User: How does the starting design sit on its target, an NYN domain-containing protein from Eubacteriales?

Target sequence: MKKRKVYFVDICNTLADINSELSKMGYQTDVYPCLAPVEIYSEDLFRKAQPIWPCVSLVKKLSESHSIVYLTARDEKMREVTQEWLTAYSLPAGPVVHTNGQLKGSIALELIPAEWIGGAIEDSPQEIEGYRRTIAGIRLLIPDWPHNQGTQGFHIPVFEPEGESNYG

Starting binder sequence: NRRYLNLEEVIEVVKLLVNYLVEPTPETKRAARRVLERIQGDPAMMAFVRQFLGPFLDEDEIDDLIDRILSDN

The predicted pose of the binder on its target:
Amino acid sequence: MKKRKVYFVDICNTLADINSELSKMGYQTDVYPCLAPVEIYSEDLFRKAQPIWPCVSLVKKLSESHSIVYLTARDEKMREVTQEWLTAYSLPAGPVVHTNGQLKGSIALELIPAEWIGGAIEDSPQEIEGYRRTIAGIRLLIPDWPHNQGTQGFHIPVFEPEGESNYG
Amino acid sequence: NRRYLNLEEVIEVVKLLVNYLVEPTPETKRAARRVLERIQGDPAMMAFVRQFLGPFLDEDEIDDLIDRILSDN
């Protein structure tokens, strides 16, 4: 067997800046949960979302030593647009599991033994707490948004540091 | 082709295959065989399974795993 552990990676507001698009539509995005109606989460919205470059870069780097499994609360009907988006921005190849409202920490432990889990990247306070409660000692990387302040984990930047984007 | 992957089926399939991979017993083999036989004719689920196992096994190892599960060995 290969020795690579798995990182479970969130998509919305971790890799894809959905809240920026929702803000353009007039929705309040600095609180959790965002109260946008479910019909607003369309293929067009997901296609338009721009990458959160520091997080995208981190996941690309992690994929050099870890396997990537994407866990998303997006509706299963969004599988194609989600996979197209990941490909368009050169995210590492990996399976995409749609969670259907179930907690990601519970799904992760049902999918693989705890010993195979390297960590997770997640923006949602509820999912962060779920990971912490179900997977002892899990390494949690958290995109540092206003809506997840105070959550326990290693907070990572969501904006590129000045000057670093010039290296491509 | 709008083949979507049902979460409960994904979990069941992956869990039972990984259980056999970690602890190959007659019981884990029987459970893995049941799900593998069900999905053999489902290209989307088979592709997902191979993609999921790829971090842990190379293609030859995946082929060997499938053969062991399906055989009476």

Advisor: This 73-residue minibinder docks mainly through its first and third helices. In the first, Leu7, Ile11, Val14 and Val18 follow the target's surface from Thr99 to Trp116. In the third, Phe48, Phe52 and Phe56 cover a hydrophobic patch that includes the target's Val6, Val69, Pro95 and Val97. All structures and outcomes here come from computation, not measurement.

User: What does F48I/D58N do to the binder?

Advisor: It is predicted to diminish binding sharply. Binder Phe48 lies against the target's Pro95 and Val97, while Asp58 only grazes target Lys2. The variant has no reliable placement. Losing the broad ring is a plausible cause, though the two substitutions are not separated.

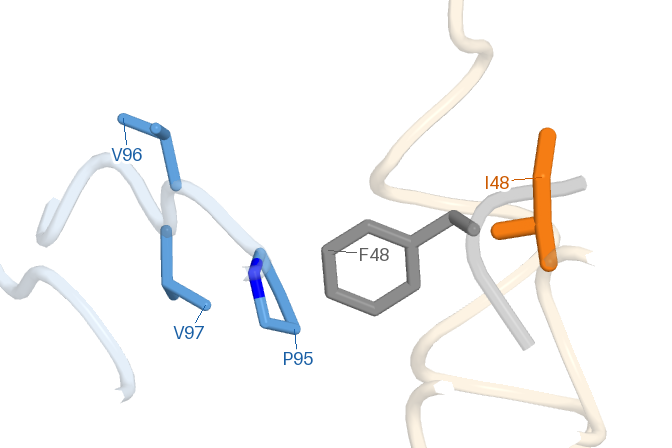
F48I near target Pro95 and Val97, with the old side chain gray, the new one orange and target residues blue. Dashes in these pictures mark polar contacts in a single prediction; some don't hold up in repeat predictions, and the text doesn't count them.

User: And L7Y/F52I?

Advisor: This is predicted to be severely damaging, and the docking becomes uncertain. Binder Leu7 nestles among target Thr99, Asn100, Gln102 and Ile107, where tyrosine may be too bulky. Binder Phe52 spans target Val69, Pro95, Leu111 and Ile112, which isoleucine may not reach together.

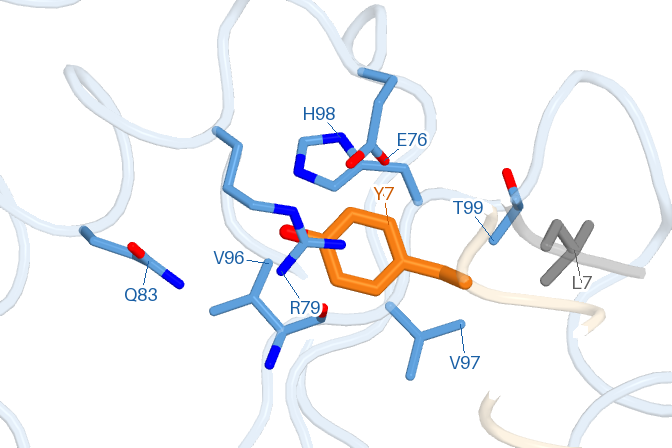
L7Y overlaid on the earlier pose, near target Val97, His98 and Thr99.

User: What about L7R/F56Y?

Advisor: Predicted binding falls steeply, with no dependable pose. Arginine puts a charge in Leu7's place. Binder Phe56 touches target Val6 and Trp116 and forms a backbone hydrogen bond with target Lys2. Tyrosine could keep that bond, but its hydroxyl may suit the nonpolar neighbors poorly.

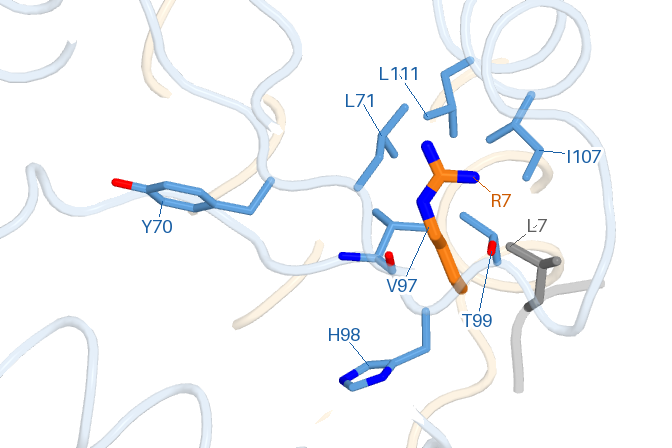
L7R overlaid on the earlier pose, near target Val97, Ile107 and Leu111.

User: How does Y4R/F56M fare?

Advisor: It is predicted to diminish binding. Binder Tyr4 rests against target Glu76, so arginine might seem complementary, but no trustworthy pose emerges to show a salt bridge. Flexible methionine may also be a poor replacement for the ring beside target Trp116.

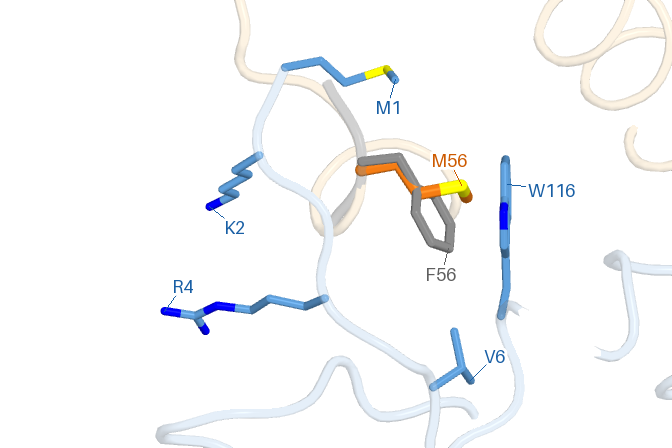
F56M near target Lys2, Val6 and Trp116.

User: What happens with E8W/D58M?

Advisor: The pair is predicted to be damaging. Binder Glu8 hydrogen-bonds to target Gln102, and tryptophan cannot accept a hydrogen bond as a carboxylate does. Asp58 has little contact to lose. With the variant's position unresolved, this explanation is tentative.

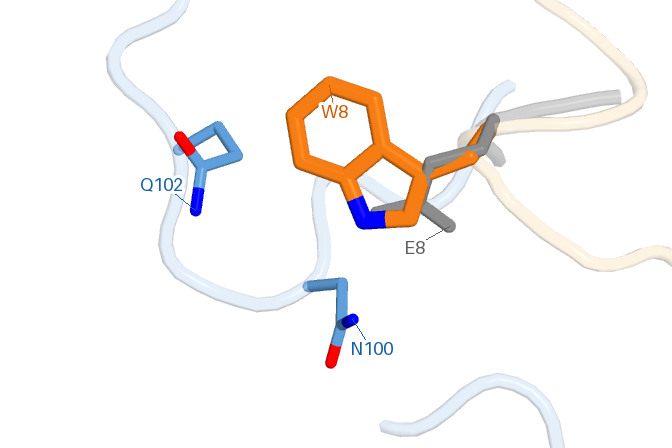
E8W beside target Asn100 and Gln102.

User: And L5K/E8H?

Advisor: Binding is predicted to weaken, and the pose is again unclear. Binder Leu5 only brushes target Glu76, and lysine there could also approach the like charges of target Lys77 and Arg79. Histidine may not reproduce Glu8's bond to target Gln102.

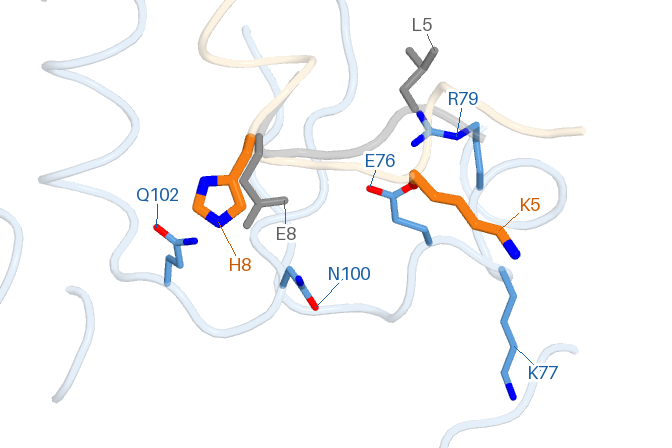
L5K and E8H near target Glu76, Arg79 and Gln102.

User: Is L5I/F52M any different?

Advisor: It is predicted to be highly damaging. Both substitutions stay hydrophobic, yet the binder finds no settled position. Leu5 is peripheral whereas Phe52 is central, suggesting that the pocket between target Val69 and Leu111 needs the ring's shape as well as its greasiness.

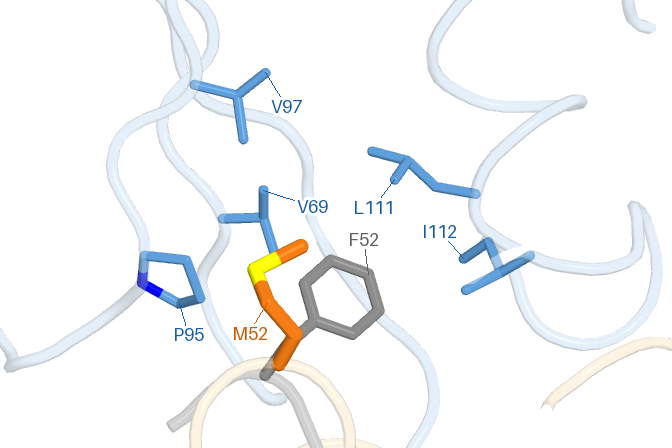
F52M among target Val69, Pro95, Leu111 and Ile112.

User: What about L7I/Q51E?

Advisor: This is predicted to be tolerated, with no real gain. Binder Ile7 keeps target Thr99, Asn100 and Ile107 but loses Gln102. Binder Glu51 stays against target Gly94 and Pro95, without glutamine's hydrogen bond to the Gly94 backbone. Those lost contacts appear dispensable, and the starting sequence remains the working design.

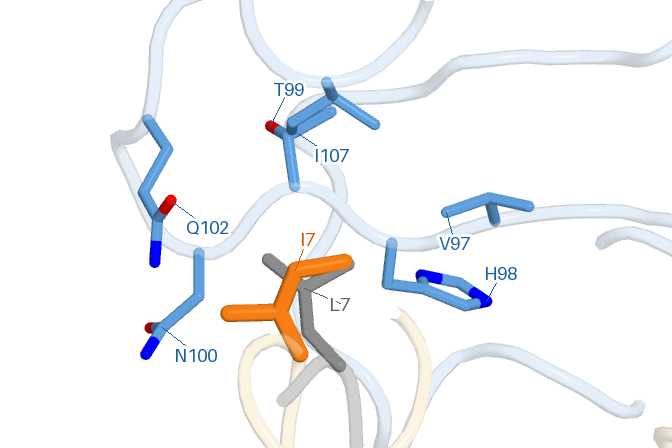
L7I near target Thr99, Asn100, Gln102 and Ile107.

User: What does L5A/L21A do?

Advisor: A large drop in binding is predicted, with no credible docking. The shorter side chains may give up binder Leu21's contact with target Met1 and Leu5's slight touch on target Glu76. Such modest contacts do not readily explain so large a loss.

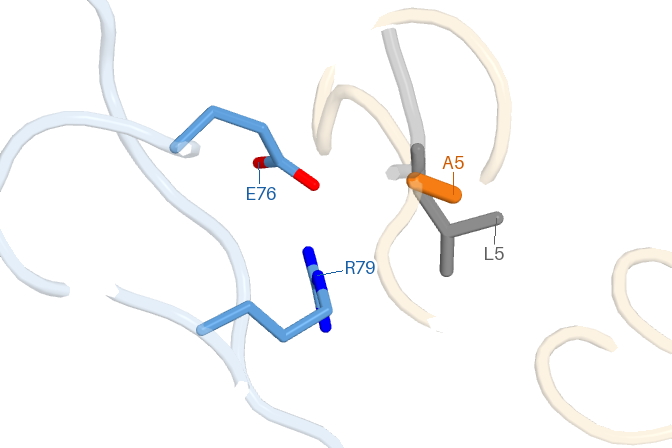
L5A overlaid on the earlier pose, near target Glu76 and Arg79.

User: And Q51E/P55Q?

Advisor: The combination is predicted to boost binding and becomes the working design. Binder Pro55 simply leans on target Ser67. Gln55 hydrogen-bonds to Ser67 through its backbone, bonds to the target's Ile68 backbone and touches Pro95. Unlike proline, glutamine has a backbone NH to donate, which may help. Glu51 again loses the bond to target Gly94, and neither substitution is tested alone.

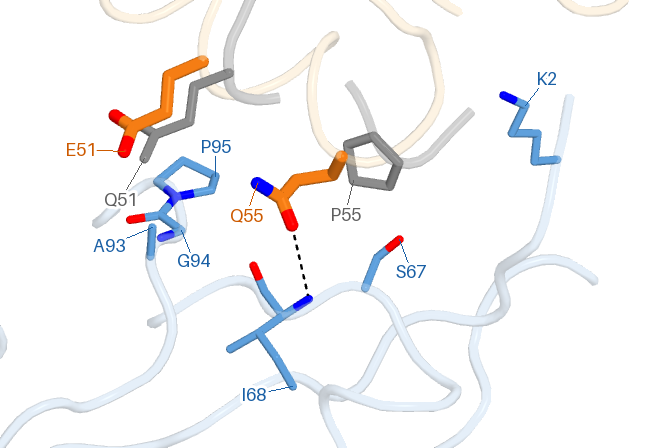
P55Q and Q51E near target Ser67, Ile68, Gly94 and Pro95.

User: From there, what does E51N/E61D do?

Advisor: It is predicted to diminish binding. The shorter binder Asn51 keeps target Pro95 but loses Gly94, while Asp61, like Glu61, only skims target Met1. Binder Ile11 also loses target Ile107, and Phe52 loses target Leu111, suggesting a looser fit across both helices.

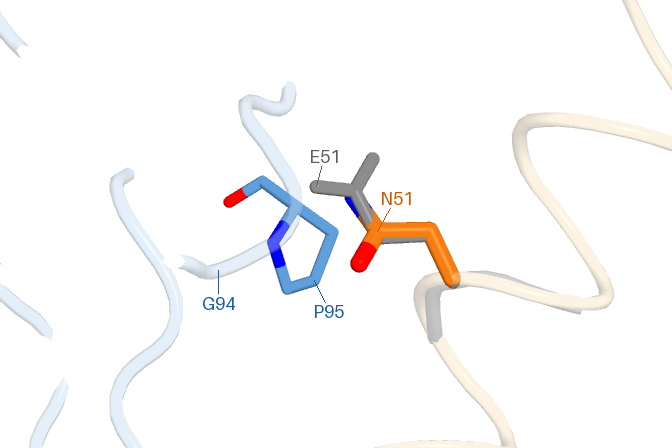
E51N beside target Gly94 and Pro95.

User: How about I11V/F52E?

Advisor: The predicted damage is severe, and no stable placement emerges. Valine shortens binder Ile11, which reaches target Ile107 and Glu110. Glutamate puts a charge in Phe52's hydrophobic pocket, where shedding its water is probably costly.

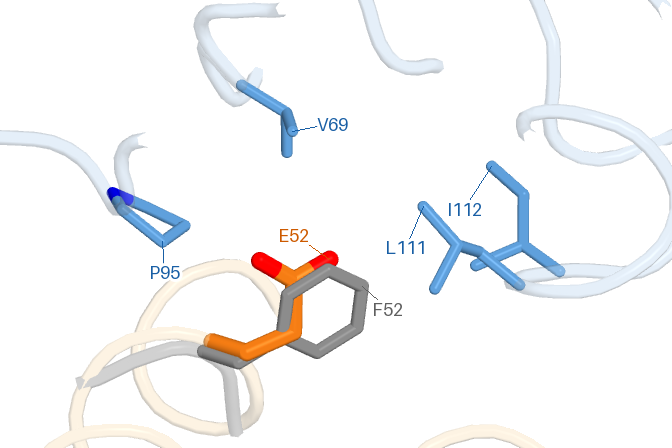
F52E overlaid on the earlier pose, among target Val69, Pro95, Leu111 and Ile112.

User: And R3Q/F52V?

Advisor: This is predicted to diminish binding greatly, leaving the pose undetermined. Binder Arg3 makes only glancing contact with target Glu76 and Arg79. The likelier cause is valine underfilling Phe52's pocket, consistent with the other replacements there.

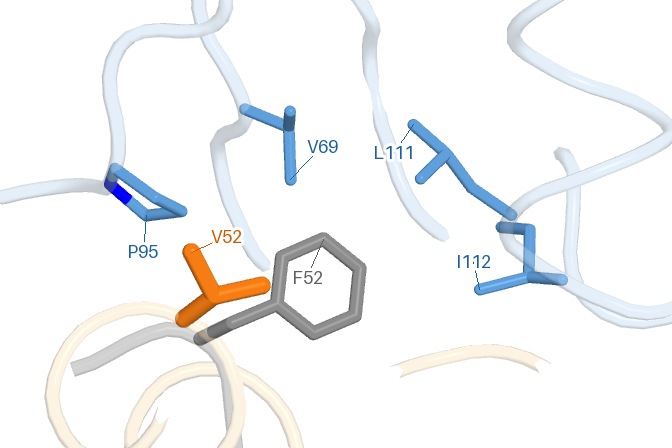
F52V overlaid on the earlier pose, among target Val69, Pro95, Leu111 and Ile112.

User: What comes of L5E/V14Y?

Advisor: It is predicted to be very damaging, with no clear docking. In the working design, binder Leu5 touches target Arg79 and bonds through its backbone to target Glu76, whose charge could repel a glutamate. Binder Val14 sits against target Leu111, where tyrosine may not fit.

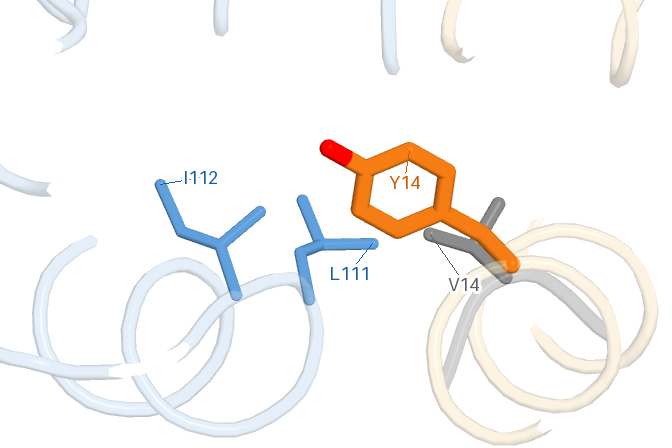
V14Y overlaid on the earlier pose, beside target Leu111 and Ile112.

User: What about L5H/I11S?

Advisor: Predicted binding suffers heavily, and the binder cannot be placed with confidence. Small, polar serine probably gives up binder Ile11's contact with target Ile107 and Glu110. Histidine may also disturb Leu5's fit beside target Arg79.

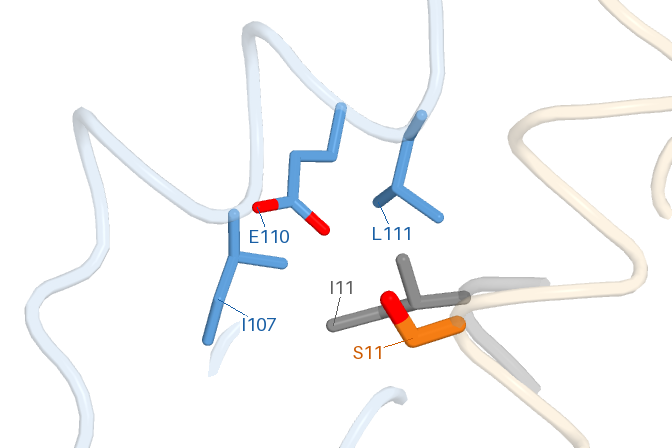
I11S overlaid on the earlier pose, near target Ile107, Glu110 and Leu111.

User: And R2S/V22A?

Advisor: This is predicted to be strongly advantageous, and it becomes the working design. Neither arginine nor serine at binder position 2 holds a steady target contact here, and binder Ala22 touches target Trp116 just as Val22 does. A smaller side chain might seat more easily against that ring, but the contacts do not explain the gain.

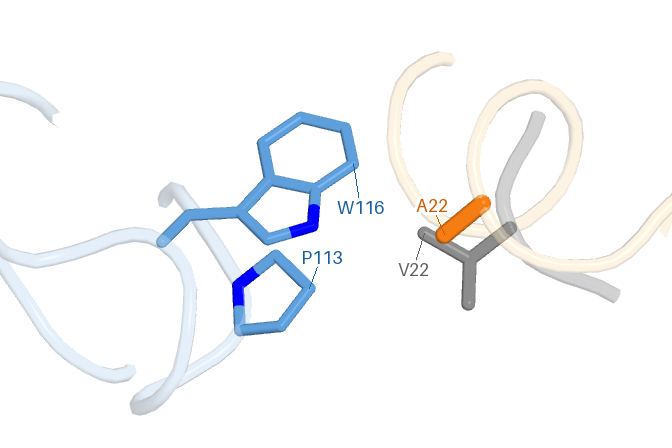
V22A near target Pro113 and Trp116.

User: What does Q55V/D60E do on that background?

Advisor: It is predicted to boost binding, and both substitutions carry forward. Binder Val55 keeps the backbone bond to target Ser67 and the Pro95 contact, trading the Ile68 bond for nonpolar contact with Val69. Binder position 60 stays clear of the target. Binder Gly54 gains a backbone bond to target Lys2 and Phe56 reaches target Ile112, while Leu5 loses target Arg79 and Glu51 loses target Gly94. Closer hydrophobic packing may outweigh those losses.

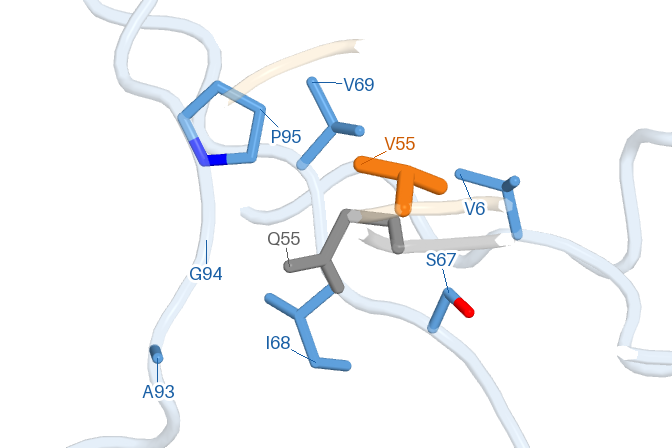
Q55V near target Ser67, Val69 and Pro95.

User: And Y4F/V55D?

Advisor: That variant is predicted to diminish binding drastically and has no reliable pose. Phenylalanine removes binder Tyr4's hydroxyl near target Glu76 and Lys77. Aspartate brings a charge beside target Val69 and Pro95, plausibly the greater cost given that neutral glutamine and valine both fit.

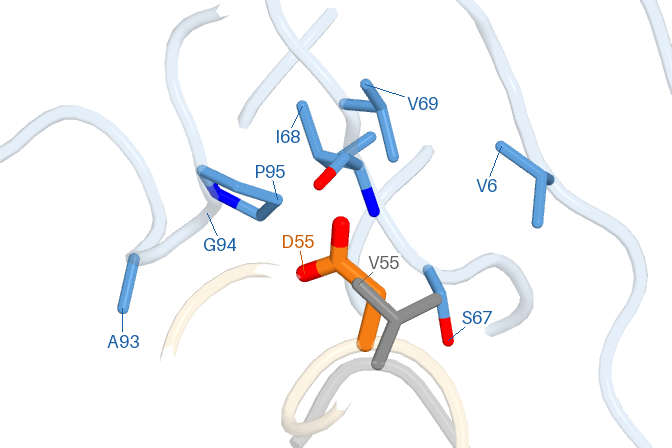
V55D overlaid on the earlier pose, near target Ser67, Val69 and Pro95.

User: Which design is best overall?

Advisor: The working design with R2S/V22A/Q51E/P55V/D60E relative to the start. It is predicted to bind far better, with a confidently modelled interface.

Final binder sequence: NSRYLNLEEVIEVVKLLVNYLAEPTPETKRAARRVLERIQGDPAMMAFVREFLGVFLDEEEIDDLIDRILSDN

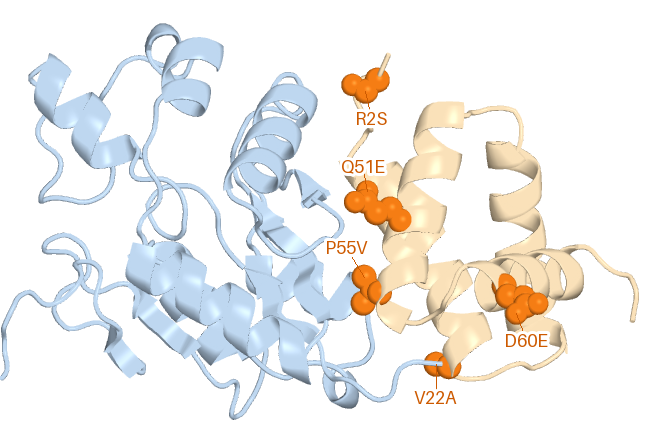
The final complex, with the target pale blue, the binder pale orange and side chains that differ from the start as orange spheres.

User: What does this target want from a binder?

Advisor: The predictions favor phenylalanines at binder positions 48, 52 and 56, covering the target's patch around Val69, Pro95, Val97, Ile112 and Trp116. Position 55 suits a neutral residue such as valine, with a backbone free to bond to target Ser67. Along the first helix, they favor aliphatic side chains: leucine or isoleucine at 7, Ile11, Val14, Leu21 and a small Ala22. Around the edge, the final model pairs binder Ser2 with target Glu80, Glu8 with target Gln102, and Lys15 with target Glu110 in a salt bridge.

The predictions disfavor replacing the phenylalanines, putting bulky rings at 7 or 14, shrinking 11, and placing charges at 7, 52 or 55. Because every variant changes two residues, these preferences for single positions remain inferences.